User: What surface does this 68-residue minibinder cover on L-threonylcarbamoyladenylate synthase from an unclassified Candidatus Saccharibacteria?

Target: MNDAFTEITDALVNKGIAVVRTDTIYGIIALASRQRAVEKVYAAKRRDPSKQCIILIPGSGSVREHSATIAKYSAPDQPPTSIIVPATNEHEWLLRGGNTIAYRVVRDEFLKKVVQAVGPVIAPSANPEGLPPARTIEEAKAYFGDMVDAYIDGGEVPTDVQASRIIEVHPDGSVTVIRS

Starting binder: MSLEDMTLDEQEEAIARLYEDEYARWFLKIIEILRRIGTRSDEELKEIMIQFKAYYDSEDNFRAYRRQ

Modelled complex:
Amino acid sequence: MNDAFTEITDALVNKGIAVVRTDTIYGIIALASRQRAVEKVYAAKRRDPSKQCIILIPGSGSVREHSATIAKYSAPDQPPTSIIVPATNEHEWLLRGGNTIAYRVVRDEFLKKVVQAVGPVIAPSANPEGLPPARTIEEAKAYFGDMVDAYIDGGEVPTDVQASRIIEVHPDGSVTVIRS
Amino acid sequence: MSLEDMTLDEQEEAIARLYEDEYARWFLKIIEILRRIGTRSDEELKEIMIQFKAYYDSEDNFRAYRRQ
């Protein structure tokens, strides 16, 4: 039995929010389609309500309007990349007053299966504002306590692993590197 | 004396004196927990304190956050 898969999918579908190791670092995640769960992540992080979160998707086809662009910058020979694109029909609780939105194609096989099963998730880093991302599940528990419905232990993130690269692809196709 | 020149204990005392609010107190509690569980060296914890002060001093986000 896949206890971690059952635990995280139950948390996302039936409870609210989870902490899990992503392709890069630990993230605190919620179903993007669930406004209340998204707001629980913002409360737990004490995040500025105007700041957007990166949305994890199982493949570029999840975002029809930008599938070719996302596929281009998510190719396996690229580093893990979050891609900011012009917004189209995303929910306001994801846009938060902005006119762009960021997507990242999941590469981690466990998390990909989760996102395929339950849908896209917001996945900001697992830390309150002003603190560094958690490198272990114990640090995440110290940060968030019982505000998080499931903690999935993916081991220790090495000190040299960084959050994903972030690029913005503008309407004219030009690219701005936001974070290498 | 800047935080960089202080010991971790001196940094904790300095932060507590500079900021008498709920978030600063919560932050210091988190530092104590991280110290106790041993996942970060003292040098790493000192760097976290320096970065927190920079965040706290410079942030419009801090003002919005404090109201919660």

Model: It covers a loop running from target P128 to T136, the following helix from E138 to Y143, and R46 on another loop. Nonpolar P128, L131 and P132 lie among charged side chains. The binder uses its second and third helices and the loop joining them. Every structure and outcome here is predicted by computation, and none is measured.

User: Taking the best design so far as the parent each time, what does W26E/Y65E do?

Model: The design is computed to be neutral. In binder helix 2, W26 lies against target P128 and L131, whereas E26 forms a salt bridge with target R46. In helix 3, position 65 lets go of R46. The new charge pair may offset the lost packing. The parent stays.

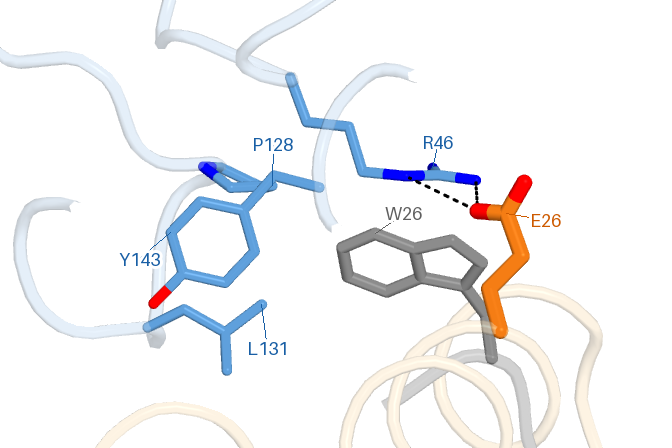
W26E is shown near target R46, P128, L131 and Y143, with the old side chain gray, the new one orange and target residues blue. Only one of the repeated predictions is pictured each time, with dashes for its possible hydrogen bonds; the discussion ignores those that don't recur across predictions.

User: What about W26L/N61Y?

Model: The prediction is essentially unchanged, and so the parent remains. The smaller L26 only grazes target R46, while helix 3 position 61, previously unengaged, now rests a tyrosine on target D48 and P49. Binder Y55 also gains a hydrogen bond to E129. These additions may compensate for the missing tryptophan.

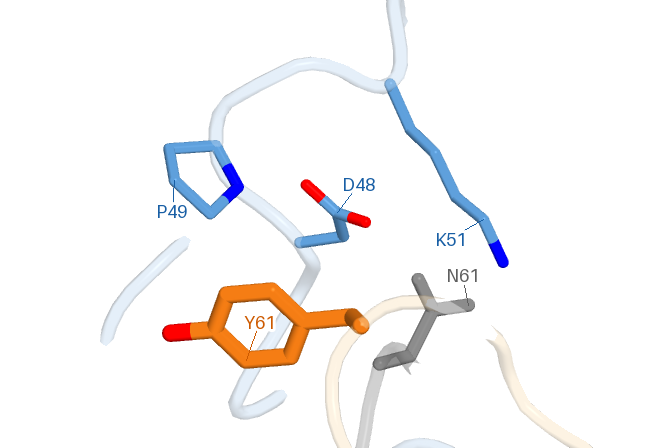
N61Y is shown with target D48, P49 and K51.

User: And Y23H/E44V?

Model: That is a large predicted loss, and it is dropped. In helix 2, H23 still meets target R46 but lacks the tyrosine's hydrogen bond to the E129 backbone. In helix 3, valine cannot keep E44's salt bridge to target R135, and binder R40 stops packing on R135 too. Either lost polar link could matter.

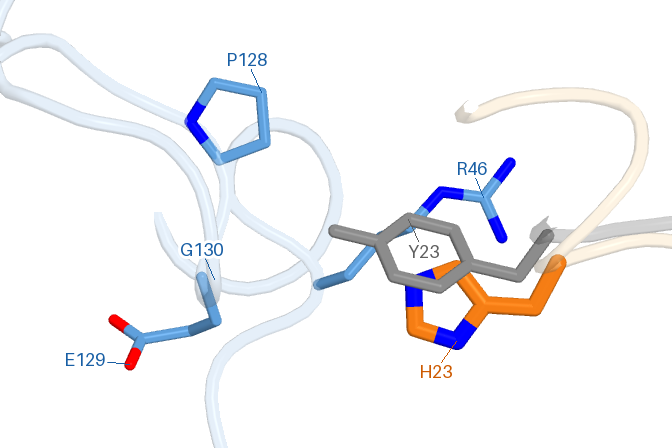
Y23H is shown with target R46, P128, E129 and G130.

User: How does Y23R/Y65F fare?

Model: It is computed to make little difference, leaving the parent in place. R23 preserves the hydrogen bond to the target E129 backbone but brings a positive charge near R46. F65 leaves R46, while binder W26 now reaches it, perhaps making up the difference.

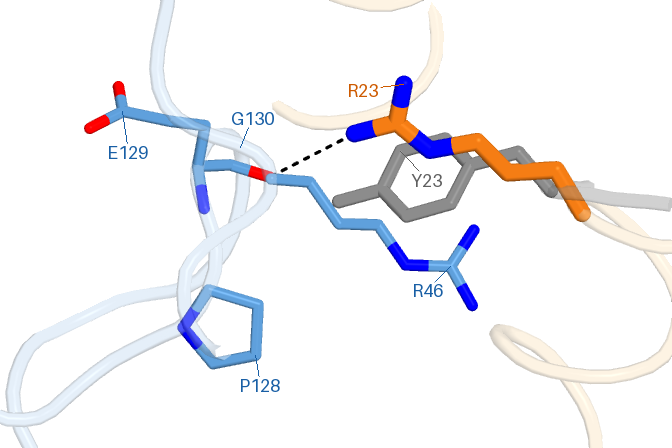
Y23R is shown with target R46, P128, E129 and G130.

User: What happens with Y55H/N61E?

Model: Neither gain nor loss is predicted, so neither change is kept. H55 in helix 3 lies on target E129 and G130 as tyrosine does, suggesting that a smaller flat ring can serve. Position 61 has no lasting contact either way.

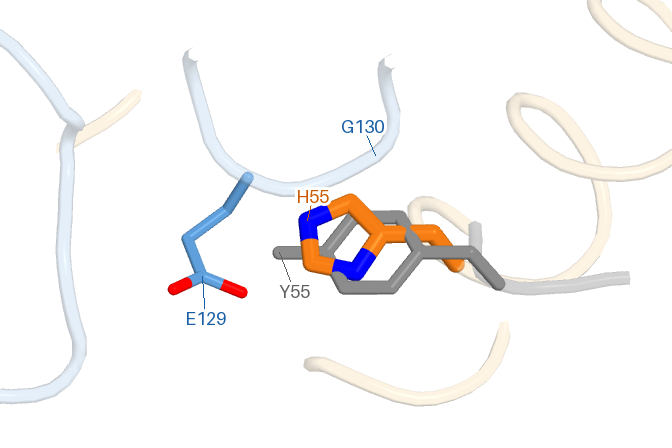
Y55H is shown with target E129 and G130.

User: And F27H/I48F?

Model: The pair is computed to be strongly unfavorable and is discarded. Position 27 in helix 2 still touches target L131, and position 48 in helix 3 still touches P132, though binder T39 loses its packing on E139. Histidine may be too polar against leucine, or phenylalanine too bulky against proline; the contacts do not settle it.

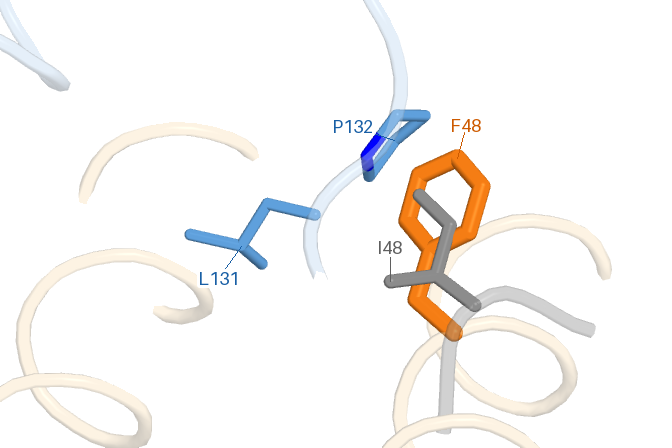
I48F is shown with target L131 and P132.

User: What does Y23T/Y55F give?

Model: It gives a predicted gain and becomes the parent. The short T23 gives up the hydrogen bond to target E129 and only brushes R46, which binder W26 now packs against. F55 covers E129 and G130 without the hydroxyl. Threonine may leave more room for tryptophan, but neither change can be credited alone.

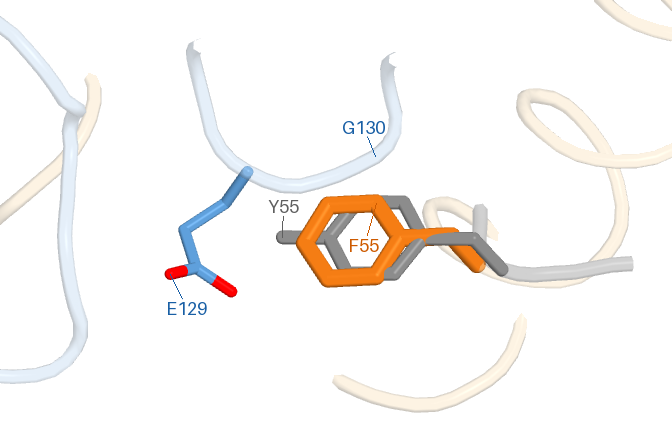
Y55F is shown with target E129 and G130.

User: How about W26L/L34M?

Model: A large loss is predicted, so the parent stands. W26 spans target R46, P128 and L131, whereas leucine scarcely reaches R46. Farther along helix 2, M34 trades leucine's packing on E139 for glancing contacts with E139 and Y143. W26L is tolerated earlier alongside N61Y, so the cost may come from methionine or from the different surroundings.

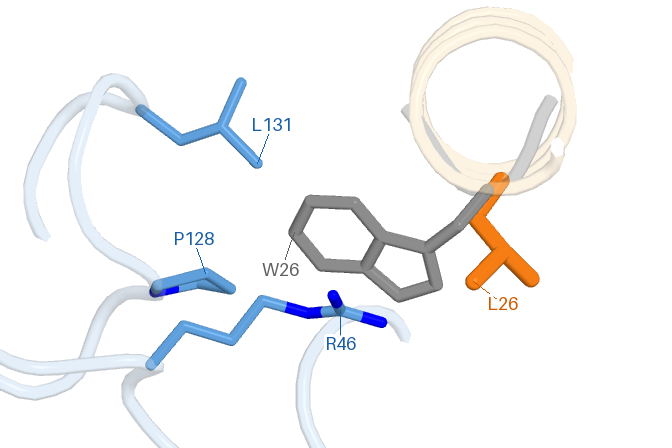
W26L is shown with target R46, P128 and L131.

User: And R40Y/Y65F?

Model: This design is computed to be very unfavorable and is set aside. R40, in the binder loop, hydrogen-bonds to the target P133 backbone and pairs with E139, despite lying near positive R135. Tyrosine retains only packing on R135, the binder shifts, and E44's salt bridge breaks. F65 still meets R46, so losing the arginine is the likelier cause.

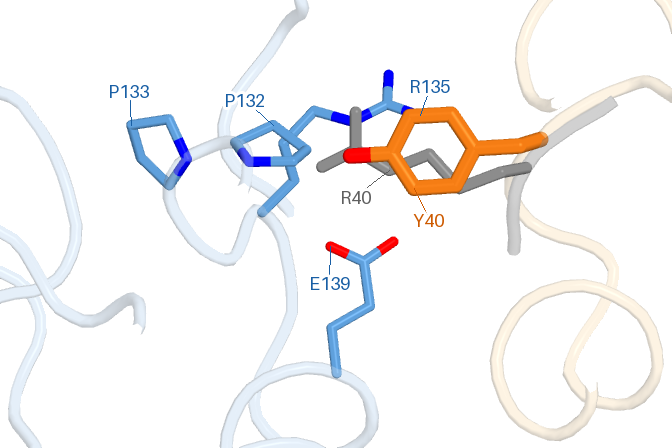
R40Y is shown with target P132, P133, R135 and E139.

User: What comes of E12R/F52Y?

Model: The result is computed to be favorable, and both changes carry forward. In helix 3, F52 hardly touches target G130, but Y52 settles against G130 and L131. Binder Y65 leaves R46. Position 12 in helix 1 makes no stable contact before or after, so the closer ring packing is a plausible, unisolated explanation.

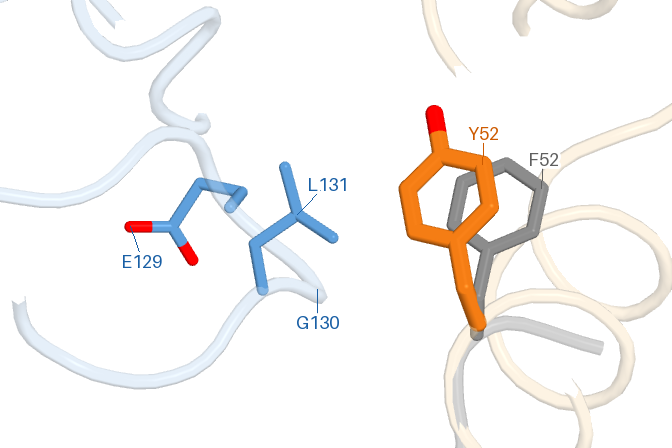
F52Y is shown with target E129, G130 and L131.

User: What about T39H/E44Y?

Model: They bring a steep predicted loss and are not kept. In the binder loop, T39 hydrogen-bonds to target E139, whereas histidine leans on E138 instead. Y44 replaces the R135 salt bridge with faint contacts to P132 and R135. Binder I37 and R40 also lose packing on E139, suggesting that this whole polar cluster loosens.

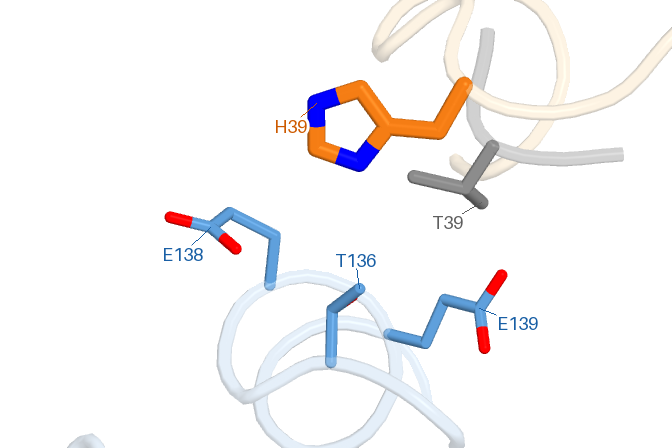
T39H is shown with target T136, E138 and E139.

User: And I15F/I33V?

Model: Here the prediction is a gain, making this the new parent. V33 in helix 2 sits against target A142 just as isoleucine does, and position 15 in helix 1 stays clear of the target. The contacts do not explain the improvement.

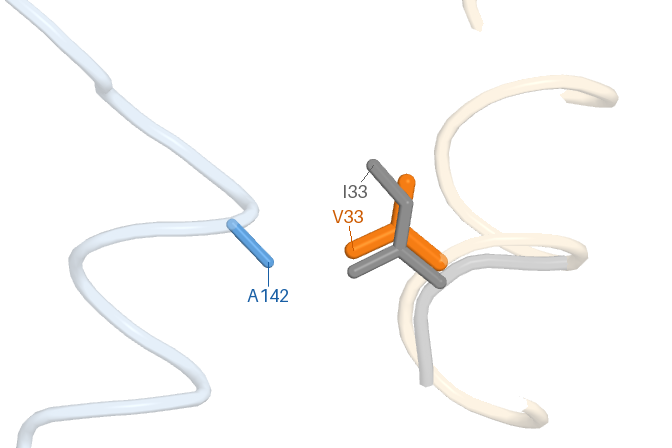
I33V is shown with target A142.

User: How does F27Y/L34M do?

Model: It is computed to be markedly unfavorable, and the parent is retained. Y27 still meets target L131, M34 still meets E139, and binder R66 gains contact with R46, so no lost contact accounts for it. Both designs containing M34 fare badly, as do both with a more polar ring at 27, but neither change appears alone.

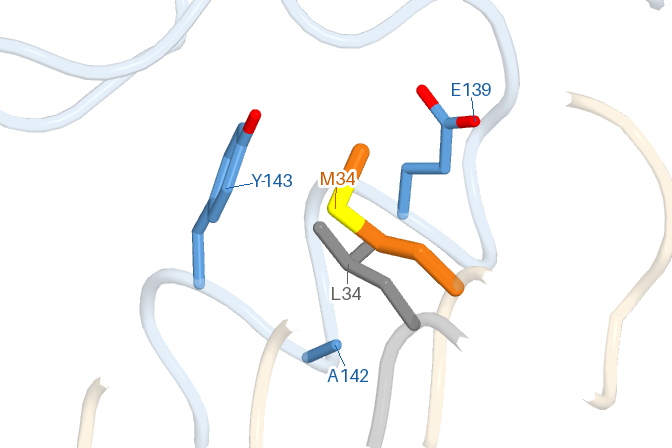
L34M is shown with target E139, A142 and Y143.

User: What does T23N/F55I do?

Model: It produces a predicted loss and is dropped. In this parent T23 hydrogen-bonds to target R46, and asparagine does likewise. I55, however, only skims G130, where phenylalanine covers both E129 and G130. Glycine leaves the backbone exposed, which probably suits a flat ring better than a branched chain.

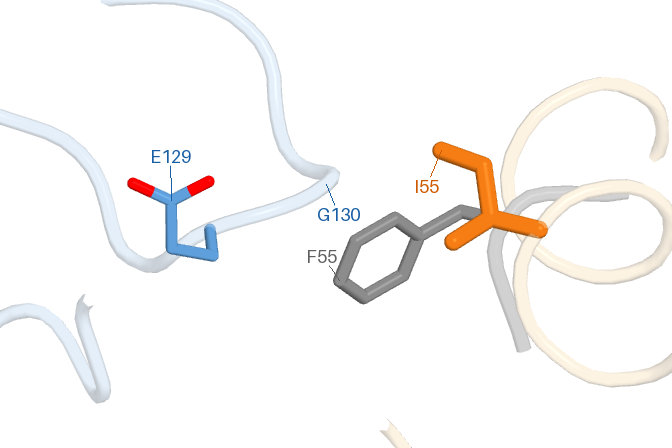
F55I is shown with target E129 and G130.

User: And W26S/Y52V?

Model: The predicted loss is large, so neither change survives. Serine gives up all of W26's contacts with target R46, P128 and L131, and V52 keeps L131 but loses G130. The binder shifts, bringing T23 against R46 and I30 against L131 while R40 leaves P132. Removing both rings probably leaves too little covering the target loop.

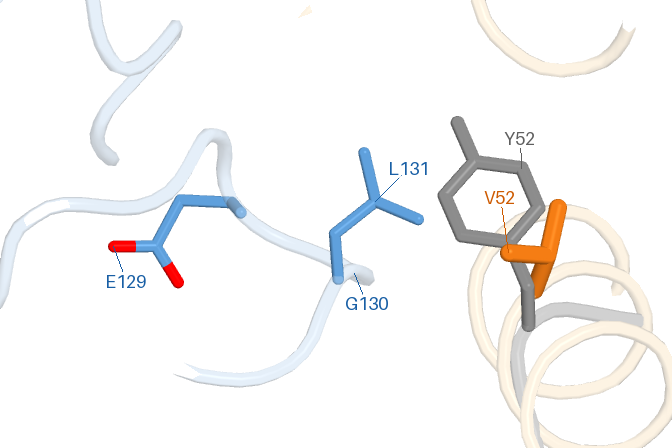
Y52V is shown with target E129, G130 and L131.

User: What happens with I37Y/T39N?

Model: This is computed to be highly unfavorable, and the parent holds. At the end of helix 2, I37 packs against target E138 and E139, while tyrosine just brushes E138. N39 keeps the backbone hydrogen bond to R135 but bonds to E156 in place of E139. Both changes withdraw from E139, which may explain the cost.

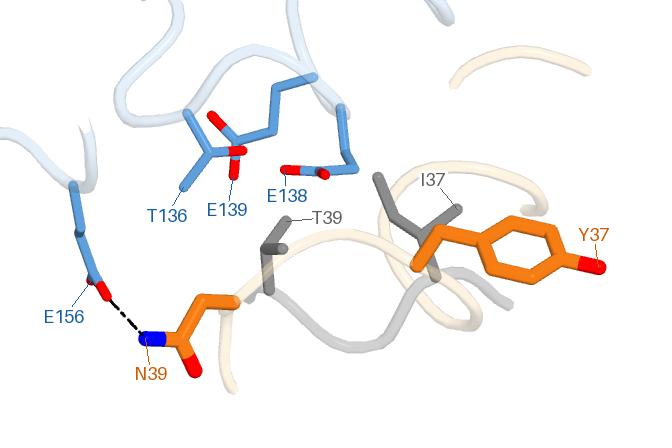
I37Y and T39N are shown with target T136, E138, E139 and E156.

User: And E22D/F55Y?

Model: The predicted effect is negligible, and the parent is kept. Position 22 in helix 2 is unengaged with either acid, and Y55 covers target E129 and G130 as phenylalanine does. The hydroxyl seems to matter little.

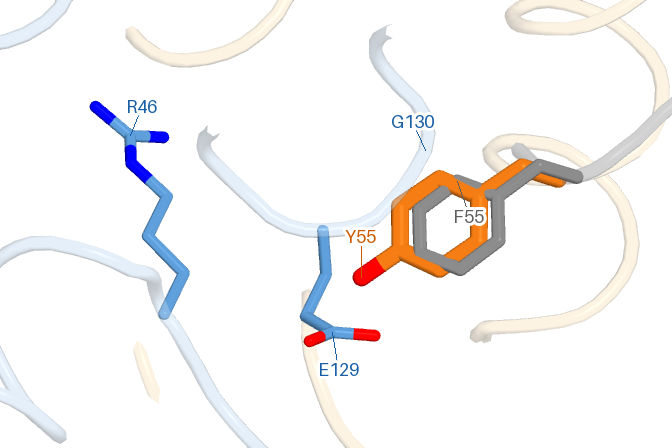
F55Y is shown with target R46, E129 and G130.

User: Which design is best overall?

Model: The one carrying E12R/I15F/Y23T/I33V/F52Y/Y55F. It is a large predicted gain over the start, with a confidently modelled interface.

Final binder: MSLEDMTLDEQREAFARLYEDETARWFLKIIEVLRRIGTRSDEELKEIMIQYKAFYDSEDNFRAYRRQ

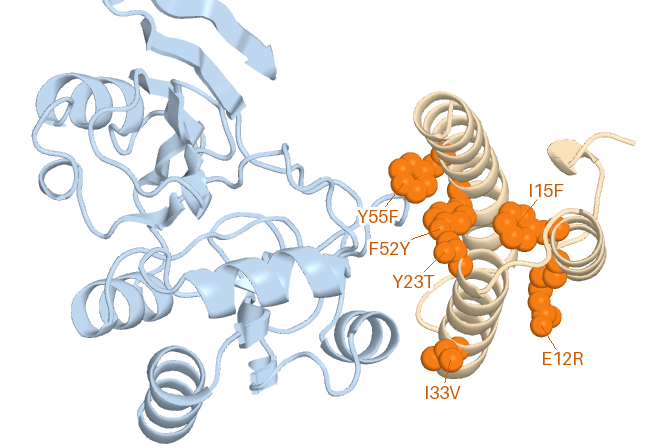
The final complex is shown with the target pale blue, the binder pale orange and side chains that differ from the start as orange spheres.

User: What does this target want from a binder?

Model: The predictions favor rings over the target loop: binder W26 across R46, P128 and L131, F27 on L131, Y52 on G130 and L131, and an aromatic at 55 over E129 and G130. A small polar T23 meets R46. Aliphatic side chains fill in, with I30 on Y143, V33 on A142, L34 and I37 around E139, and I48 on P132.

They also favor a specific polar cluster: binder T39 hydrogen-bonding to target E139, R40 bridging E139 and the P133 backbone, and E44 pairing with R135. Every design that alters one of those three binder residues is a large predicted loss. The predictions likewise discourage shrinking 26 and 52 together, a branched chain at 55, polar rings at 27, methionine at 34 and bulky rings at 37 or 48. Because the changes come in pairs, each single-position preference remains an inference.